# Mutating a nanobody against an Agreia YceI-like protein

The target is the lipid/polyisoprenoid-binding YceI-like domain-containing protein from Agreia, possibly a single domain of it: MRESSPQVDVDDPAGLSGDWAVADGSEAGYTIDAVVNGSALTVTGTTDHVTGSAIVDDSVLTGATIVVEVASITTDNAARDAYFRGPALDADDFPTALFTLTTPIPLNDDLVGGTPVVVAASGDLTLHGVSRPVDVSLTATLQNGRLTLAGTVPVSFGDYGIAPIDLGFARVNDQGSIDFALSVSPR

The starting nanobody, numbered sequentially along its chain: QVQLQESGGGLVQAGGSLRLSCAASGYTGSIFVFGWYRQAPGKEREFVAAILSDGSTYYADSVKGRFTISRDNAKNTVYLQMNSLKPEDTAVYYCAAILLRGDGPFYWGQGTQVTVSS

The two are predicted to dock like this:
């Protein structure tokens, strides 16, 4: 009986070929370090407004595009969210971040056994209208035909033209990360 | 275009008090941060106090317990009550505003002189 998607059991790596799409349950965001009133603070913001697609051909990930609505990222503080969305990120003009894979990635046979696999990815990250090459180490897990991809991209925000944040009472470290946990399903 | 108009500066004896005011006009959207900064001759501009749209306040260590920032949202006006003034508080005091729209840096007033005689 085939009540679920046929052939989503991936005992055969060649069965991964096809188009894949970012699905519900995906998240992305940022992590930054700041000093507020002399005390260190780590701020994590997240959004579930993530879309994208990937192409697998003959056990190789040959293309991928991930779009994150940075304008929808929230933290535990709405006033901070408004500052980051407006003065810091200029999200009205640059509402999304875009990652595009630039180097194909061979998929590891261990993935079909359900074992988490660390994968190195190279691509272009566009943030604040500026594109830069990035290298990403991500963990891939395949279960029940669903691929989970998680990782972080270290960024220096100045490289993307994001103005330094120093308000006197608060300073944000130029170095931070773009974080993601994606659920990807066959189209 | 955002305009910030300071008032309330002047000459005062050490131990005295002054109240600075800054009225904001000419903008769309919300003022996210009102702040006071100061610059003494030959020194860089330094942070004094800030009040955020959610009512949170922040103070430089050198003024904590002596200065109080407040805002009147109906008038789009920020105040700095300065008590127990010291000669080292002598400076030009600038009002600053940051809007929620991402237009870049602070908007600044023209400044008001505070002189504290010993």
């Amino acid at each position: 009986m085939r009540e679920s998607s046929p052939q989503v059991d991936v005992d055969d790596p060649a069965g991964l070929s096809g188009d894949w799409a970012v699905a519900d349950g995906s998240e992305a965001g940022y992590t930054i370090d700041a000093v507020v009133n002399g005390s260190a603070l780590t701020v994590t913001g997240t959004t579930d407004h993530v879309t994208g697609s990937a192409i697998v051909d003959d056990s190789v990930l040959t293309g991928a595009t991930i779009v994150v609505e940075v304008a929808s990222i929230t933290t535990d503080n709405a006033a901070r969210d408004a500052y980051f969305r407006g003065p810091a990120l200029d999200a009205d003009d640059f509402p999304t971040a875009l990652f595009t894979l630039t180097t194909p990635i061979p998929l590891n046979d261990d993935l079909v056994g359900g074992t988490p696999v660390v994968v190195a990815a190279s691509g272009d990250l566009t943030l604040h209208g500026v594109s830069r090459p990035v290298d990403v180490s991500l963990t891939a897990t395949l279960q029940n035909g669903r691929l989970t991809l998680a990782g972080t991209v270290p960024v220096s925000f100045g490289d993307y033209g994001i103005a330094p944040i120093d308000l006197g009472f608060a300073r944000v470290n130029d170095q931070g990360s773009i974080d993601f946990a994606l659920s990807v399903s066959p189209r | 275009q955002v305009q910030l108009q300071e008032s309330g500066g002047g000459l005062v004896q050490a131990g005295g008090s002054l109240r600075l005011s800054c009225a904001a006009s000419g903008y769309t959207g919300s003022i996210f941060v009102f702040g006071w900064y100061r610059q003494a001759p030959g020194k860089e501009r330094e942070f004094v106090a800030a009040i955020l749209s959610d009512g949170s306040t922040y103070y430089a260590d050198s003024v904590k317990g002596r200065f109080t920032i407040s805002r009147d949202n109906a008038k789009n006006t920020v105040y700095l009550q300065m008590n127990s003034l010291k000669p080292e508080d002598t400076a030009v005091y600038y009002c600053a505003a940051i809007l929620l729209r991402g237009d870049g840096p602070f908007y600044w007033g023209q400044g008001t002189q505070v002189t504290v005689s010993s």

Every structure and outcome here is a computational prediction, with no assay behind it.

## p.Tyr58Lys + p.Gly102Leu + p.Phe106Leu

The starting nanobody is our first reference. Its CDR2 Tyr58 rests on the target's Val36, Asn37 and Phe169, while in CDR3, Gly102 grazes target Gly86 and Pro87, and Phe106 meets Leu167. Is this mutant predicted to bind more tightly or more loosely?

More loosely, with no reliable pose. A charged lysine may suit the largely nonpolar patch poorly.

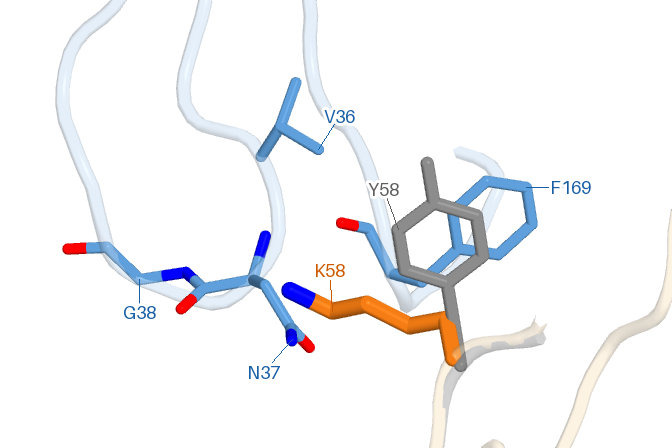
p.Tyr58Lys, overlaid on the earlier pose near target Val36, Asn37 and Phe169, with the old side chain gray, the new orange and target residues blue. These views use one predicted model apiece and draw its polar contacts as dashes; the description keeps to bonds found in a majority of the models.

## p.Phe32Leu + p.Phe106Ser

Phe32, in CDR1, lies against Ala79 and Tyr83 of a target helix, and Phe106 against target Leu167. Where does a mutant lacking both rings land relative to the reference?

On par in the prediction, so the reference stays. Its placement is uncertain, leaving this tolerance unexplained.

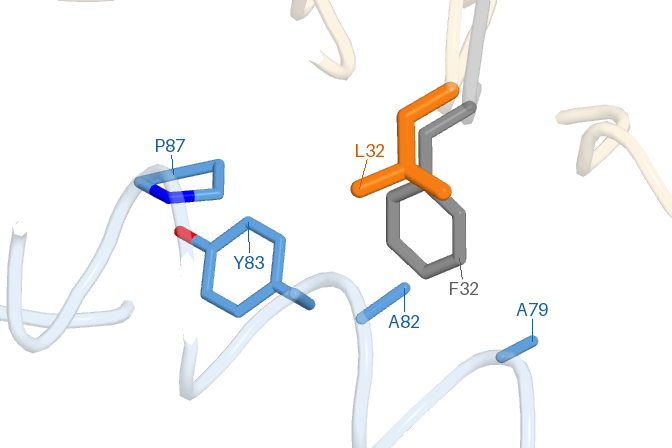
p.Phe32Leu beside target Ala79, Ala82, Tyr83 and Pro87.

## p.Leu52Asp + p.Phe106Tyr

CDR2's Leu52 touches target Phe169, and Phe106 touches target Leu167. With these more polar replacements, would the nanobody be expected to hold on more firmly?

No, less firmly, and the pose is unresolved. Putting a carboxylate against an aromatic face is a plausible cost.

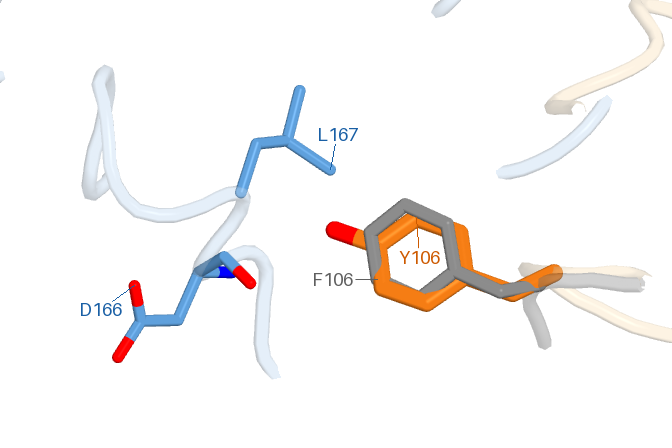
p.Phe106Tyr, overlaid on the earlier pose near target Asp166 and Leu167.

## p.Leu52Phe + p.Asp54Phe + p.Arg101Ser

Leu52 contacts target Phe169, Asp54 brushes target Asn77 and Ala79, and Arg101 forms a salt bridge with target Asp92. Do these mutations help, hurt or make no difference?

They hurt predicted binding. No dependable pose emerges, but two new rings could crowd CDR2, and serine cannot form the salt bridge.

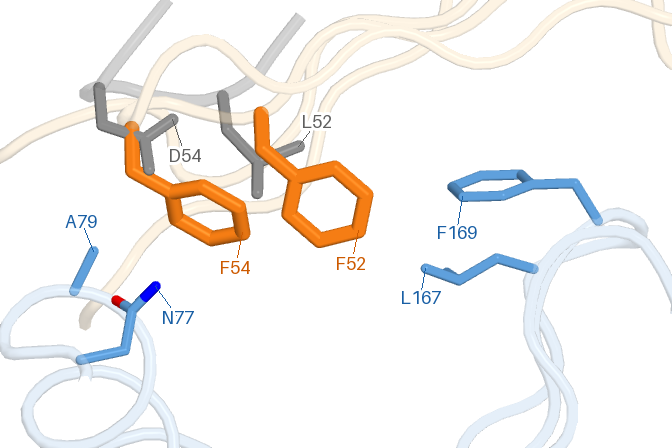
p.Asp54Phe + p.Leu52Phe beside target Asn77, Ala79, Leu167 and Phe169.

## p.Phe32Leu + p.Tyr58Val

Phe32 covers target Ala79 and Tyr83, and Tyr58 spans target Val36, Asn37 and Phe169. Is modelled binding tighter or looser with smaller aliphatic residues?

Looser, without a trustworthy pose. Since p.Phe32Leu appeared earlier in a neutral pair, suspicion falls on valine, which may be too short to replace the ring.

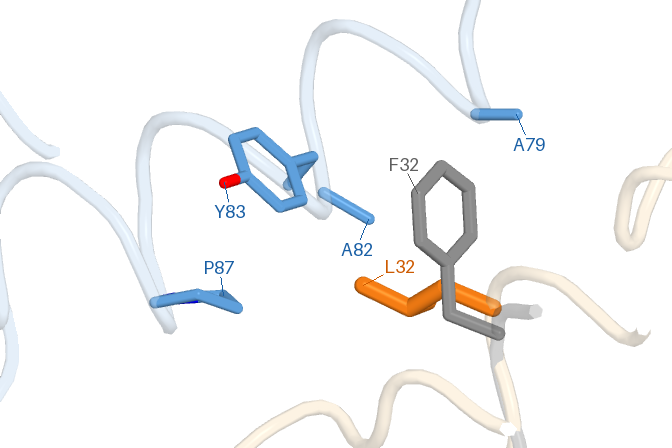
p.Phe32Leu near target Ala79, Ala82, Tyr83 and Pro87.

## p.Asp54Gly + p.Phe106Val

Asp54 only skims target Asn77 and Ala79, while Phe106 leans on target Leu167. Where does this mutant rank?

Below the reference in the prediction, with its position unclear. Glycine might loosen CDR2; lost bulk at 106 is a weaker explanation, given the neutral mutant with serine there.

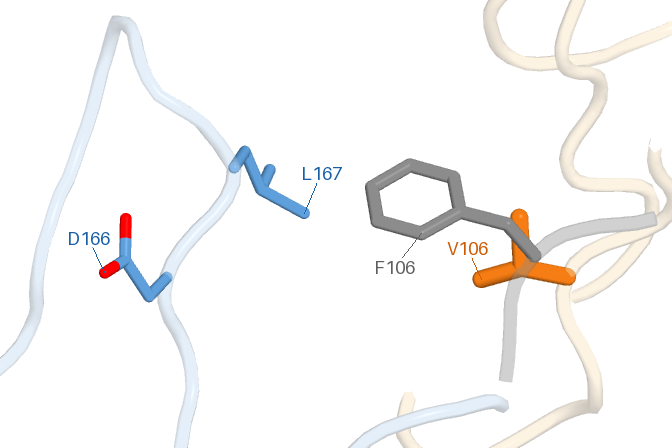
p.Phe106Val, overlaid on the earlier pose near target Asp166 and Leu167.

## p.Phe32Tyr + p.Leu52Ile

Phe32 sits on target Ala79 and Tyr83, and Leu52 on target Phe169. Would an added hydroxyl and a shifted branch give a firmer predicted hold?

Yes, and this mutant becomes the reference. Tyr32 and Ile52 keep the same partners, while Arg101 loses its salt bridge to target Asp92. The contacts do not explain the gain, and neither mutation can claim it alone.

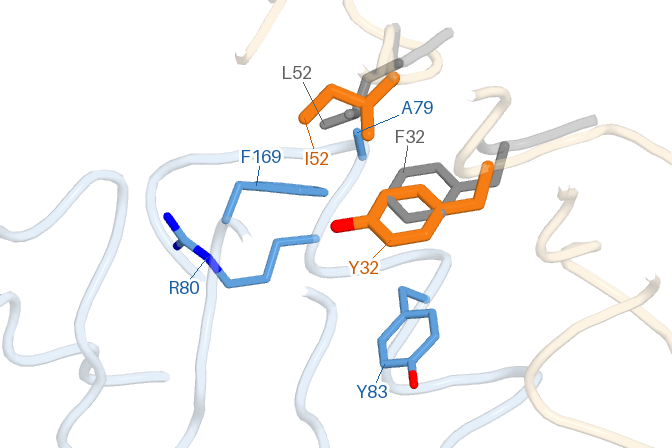
p.Phe32Tyr + p.Leu52Ile beside target Ala79, Arg80, Tyr83 and Phe169.

## p.Tyr58Phe + p.Asp103Tyr + p.Phe106Ile

Tyr58 meets target Val36, Asn37 and Phe169, CDR3's Asp103 has no steady partner, and Phe106 meets target Leu167. Is this set helpful, harmful or neutral?

Harmful, by the prediction. With no reliable pose, the loss cannot be traced to any one mutation.

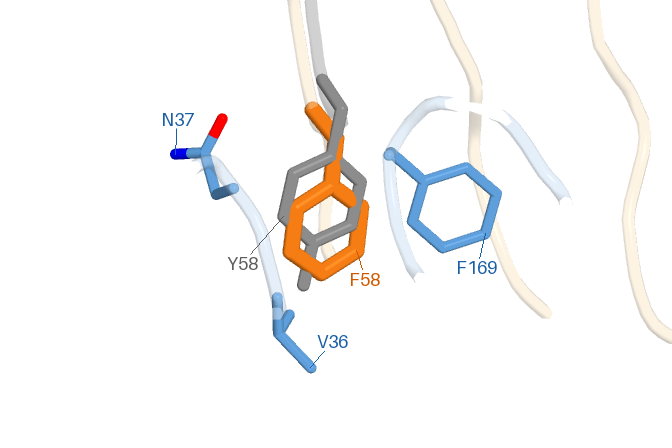
p.Tyr58Phe beside target Val36, Asn37 and Phe169.

## p.Asp54Ser + p.Tyr58Phe + p.Leu100Ile

In this reference, Asp54 hydrogen-bonds to target Asn77, Tyr58 keeps its three partners, and CDR3's Leu100 touches target Ala82 and Tyr83. Should we expect tighter or looser binding?

Looser is the prediction, and the pose is uncertain. Serine may fall short of Asn77, though that cause is not isolated.

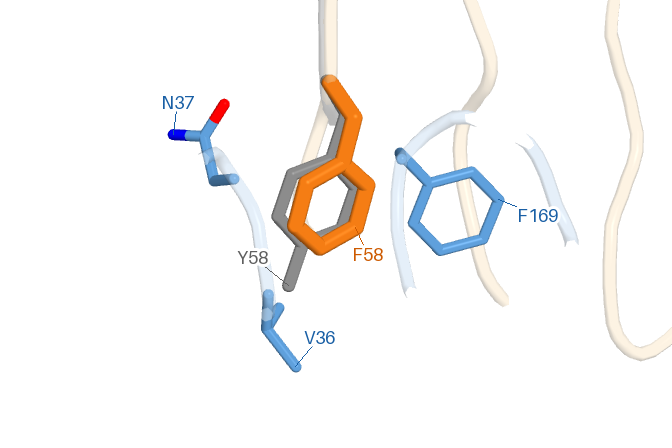
p.Tyr58Phe near target Val36, Asn37 and Phe169.

## p.Tyr32Phe + p.Val33Pro + p.Ile98Leu

Tyr32 contacts target Ala79 and Tyr83, neighboring Val33 contacts target Phe169, and CDR3's Ile98 bridges target Tyr83 and Leu167. Where does this mutant land?

Far below the reference, with no credible predicted pose. Proline restricts the backbone and removes its amide hydrogen, which could distort CDR1.

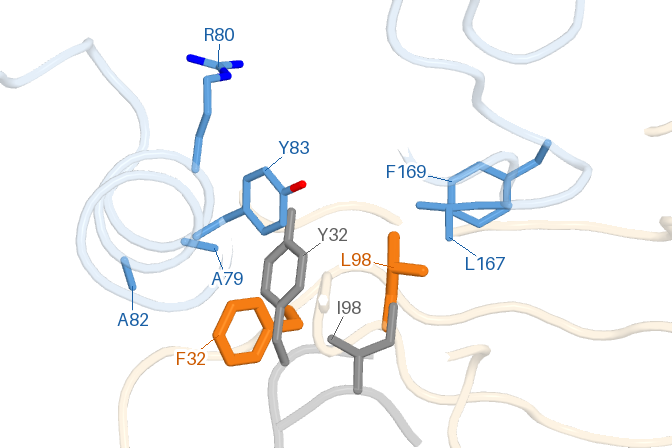
p.Tyr32Phe + p.Ile98Leu amid target Ala79, Tyr83, Leu167 and Phe169.

## p.Ala50Trp + p.Phe106Asn

CDR2's Ala50 lies against target Phe169, and Phe106 against target Leu167. Would tryptophan and asparagine strengthen the modelled grip?

No, it is far weaker, and the nanobody cannot be placed with confidence. Tryptophan may fill the space that Phe169 needs.

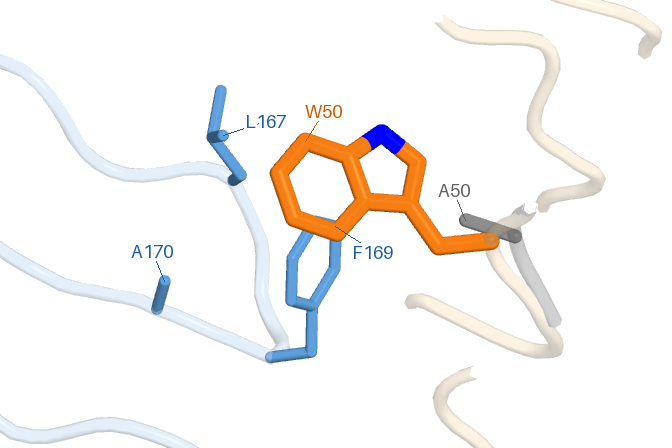
p.Ala50Trp, overlaid on the earlier pose near target Leu167, Phe169 and Ala170.

## p.Val33Met + p.Leu100Ile + p.Asp103Tyr

Val33 touches target Phe169, Leu100 touches target Ala82 and Tyr83, and Asp103 makes no lasting contact. Does this trio help, hurt or change nothing?

It helps predicted binding greatly and becomes the reference. Met33 keeps Phe169, and Ile100 keeps only Ala82. Tyr103 settles against target Asp90 and His128, its backbone hydrogen-bonding to Asp90. Ile98 gains target Pro87 and Arg101 regains its salt bridge, though Tyr58 loses target Val36.

Removing a negative charge near an acidic loop plausibly helps. Yet p.Asp103Tyr and p.Leu100Ile each appeared in a poorer mutant, so the credit belongs to the combination.

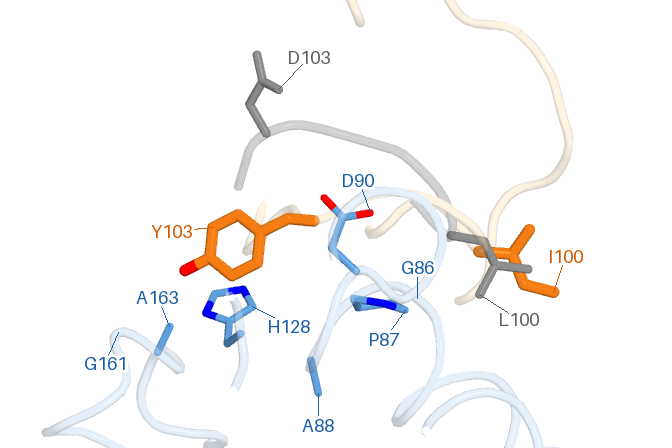
p.Asp103Tyr + p.Leu100Ile near target Pro87, Asp90 and His128, with the old binder overlaid on the new pose.

## p.Ile52Leu + p.Asp54Ser + p.Tyr58Phe

Ile52 now just grazes target Ala79 and Phe169, Asp54 rests on Ala79, and Tyr58 on target Asn37 and Phe169. Is predicted binding tighter or looser after these CDR2 mutations?

Far looser, with no settled pose. The old contacts offer little explanation for so large a drop.

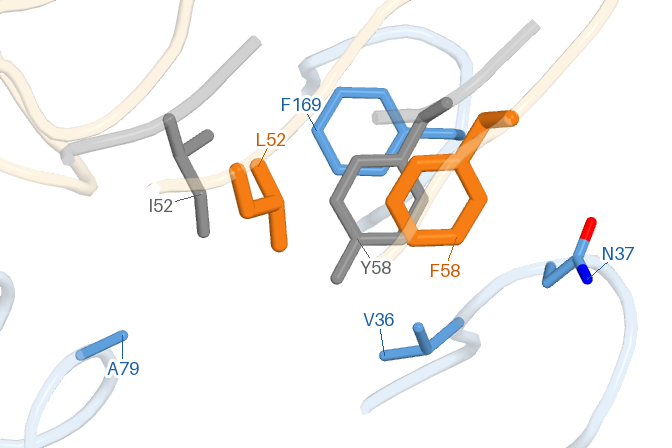
p.Tyr58Phe + p.Ile52Leu beside target Val36, Asn37, Ala79 and Phe169.

## p.Tyr58Phe + p.Pro105Ile

Tyr58 contacts target Asn37 and Phe169, while CDR3's Pro105 has no steady target contact. Where does this pair rank against the reference?

Above it in the prediction, so both mutations are carried forward. Phe58 keeps only Phe169, and Ile105 also lacks a steady partner. Elsewhere, Tyr32 gains target Ala82 and Pro87, and Tyr103 loses target His128 but hydrogen-bonds to Asp93. Replacing proline may let CDR3 settle differently, although neither mutation is tested alone.

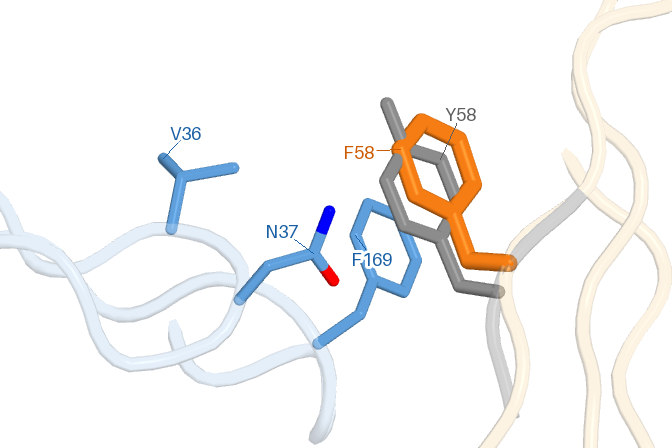
p.Tyr58Phe alongside target Val36, Asn37 and Phe169.

## p.Tyr32Pro + p.Ile98Phe + p.Tyr103Pro

Tyr32 hydrogen-bonds to the backbone of target Ala79 and contacts Ala82, Tyr83 and Pro87. Ile98 shares those last two, and Tyr103 hydrogen-bonds to target Asp90 and Asp93. Would this mutant be expected to hold more firmly?

No, far less firmly, and no reliable pose is found. The prolines probably sacrifice both tyrosines' bonds, while phenylalanine may crowd the helix.

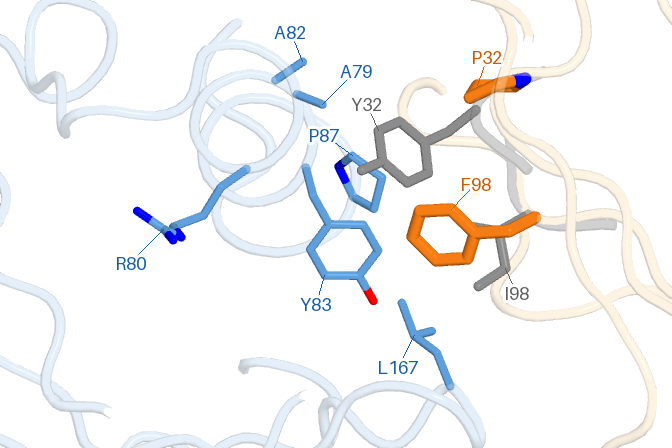
p.Ile98Phe + p.Tyr32Pro, overlaid on the earlier pose near target Ala79, Tyr83, Pro87 and Leu167.

## p.Ile52Leu + p.Phe106Ile

Ile52 brushes target Ala79 and Phe169, and Phe106 presses on target Leu167. Do these swaps help, hurt or leave things even?

They are predicted to be neutral, and the reference stands. Leu52 makes the same light contacts. Ile106 only skims Leu167, but the nanobody's Tyr37 and Ile98 now rest against that leucine, perhaps compensating.

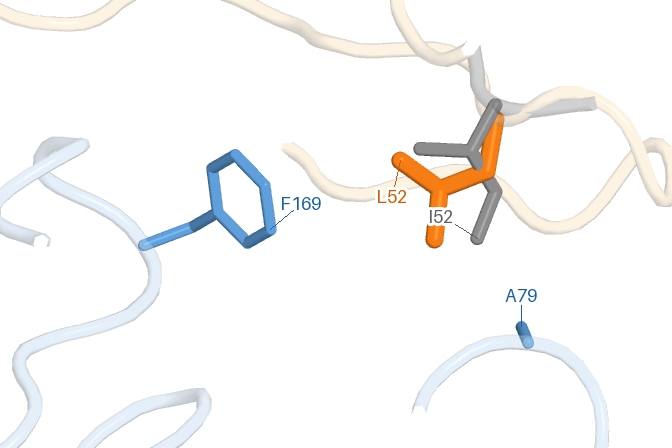
p.Ile52Leu beside target Ala79 and Phe169.

## p.Ile52Val + p.Tyr103Phe

Ile52 lightly touches target Ala79 and Phe169. Tyr103 lies on target Asp90, bonds to it through its own backbone, and hydrogen-bonds to Asp93. Is modelled binding tighter or looser?

Looser. Val52 keeps the light contacts and Phe103 still lies on Asp90, but both hydrogen bonds disappear. The missing hydroxyl is the likelier cause, though valine may contribute.

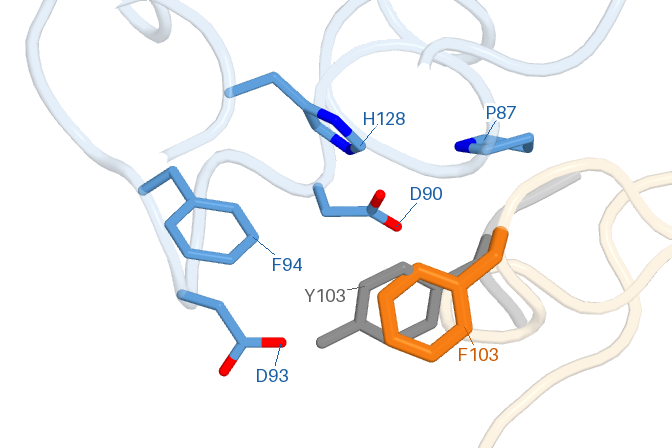
p.Tyr103Phe among target Pro87, Asp90, Asp93, Phe94 and His128.

## p.Asp54Ser + p.Ser56Gln

Asp54 grazes target Ala79, and Ser56, also in CDR2, has no steady partner. Where does this mutant land?

On par in the prediction, leaving the reference unchanged. Ser54 and Gln56 both just brush Ala79, and Tyr37 gains contact with target Leu167. These positions seem peripheral in this pose.

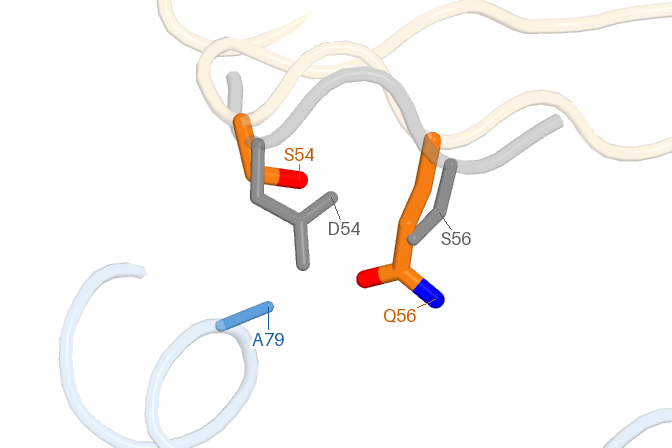
p.Asp54Ser + p.Ser56Gln beside target Ala79.

## The resulting nanobody

The best design carries p.Phe32Tyr + p.Val33Met + p.Leu52Ile + p.Tyr58Phe + p.Leu100Ile + p.Asp103Tyr + p.Pro105Ile. It ranks far above the start in predicted binding, with moderate confidence in its interface.

Its sequence: QVQLQESGGGLVQAGGSLRLSCAASGYTGSIYMFGWYRQAPGKEREFVAAIISDGSTFYADSVKGRFTISRDNAKNTVYLQMNSLKPEDTAVYYCAAILIRGYGIFYWGQGTQVTVSS

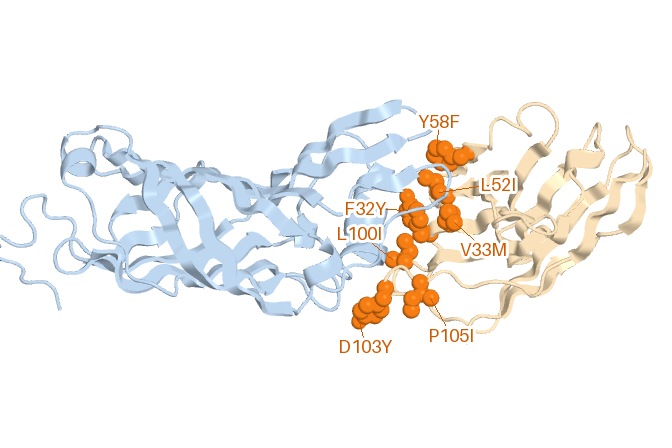
The whole final complex, with the target pale blue, the binder pale orange and side chains that differ from the start as orange spheres.

## What this target wants

The predictions favor a nonpolar cradle for the target's Leu167 to Phe169 loop. The nanobody supplies Met33, framework Phe47, a small Ala50, an aromatic ring at 58 and Phe106, which seems replaceable in some settings. Framework Tyr37 hydrogen-bonds to the backbone of Leu167.

Against the target's helical surface from Ala79 to Pro87, they favor Tyr32, which both packs and hydrogen-bonds, beside an aliphatic Ile98. The nanobody's Gly104 adds a backbone bond to Pro87. The target's acidic loop suits a positive Arg101, pairing with Asp92 and Asp93, and a hydroxyl-bearing Tyr103, engaging Asp90 and Asp93.

The predictions argue against proline at binder positions 32, 33 or 103, bulk at 50, aspartate or phenylalanine at 52, and lysine or valine at 58. Each warning comes from combined mutations, and context matters: p.Tyr58Phe appears both in poorer mutants and in the best design.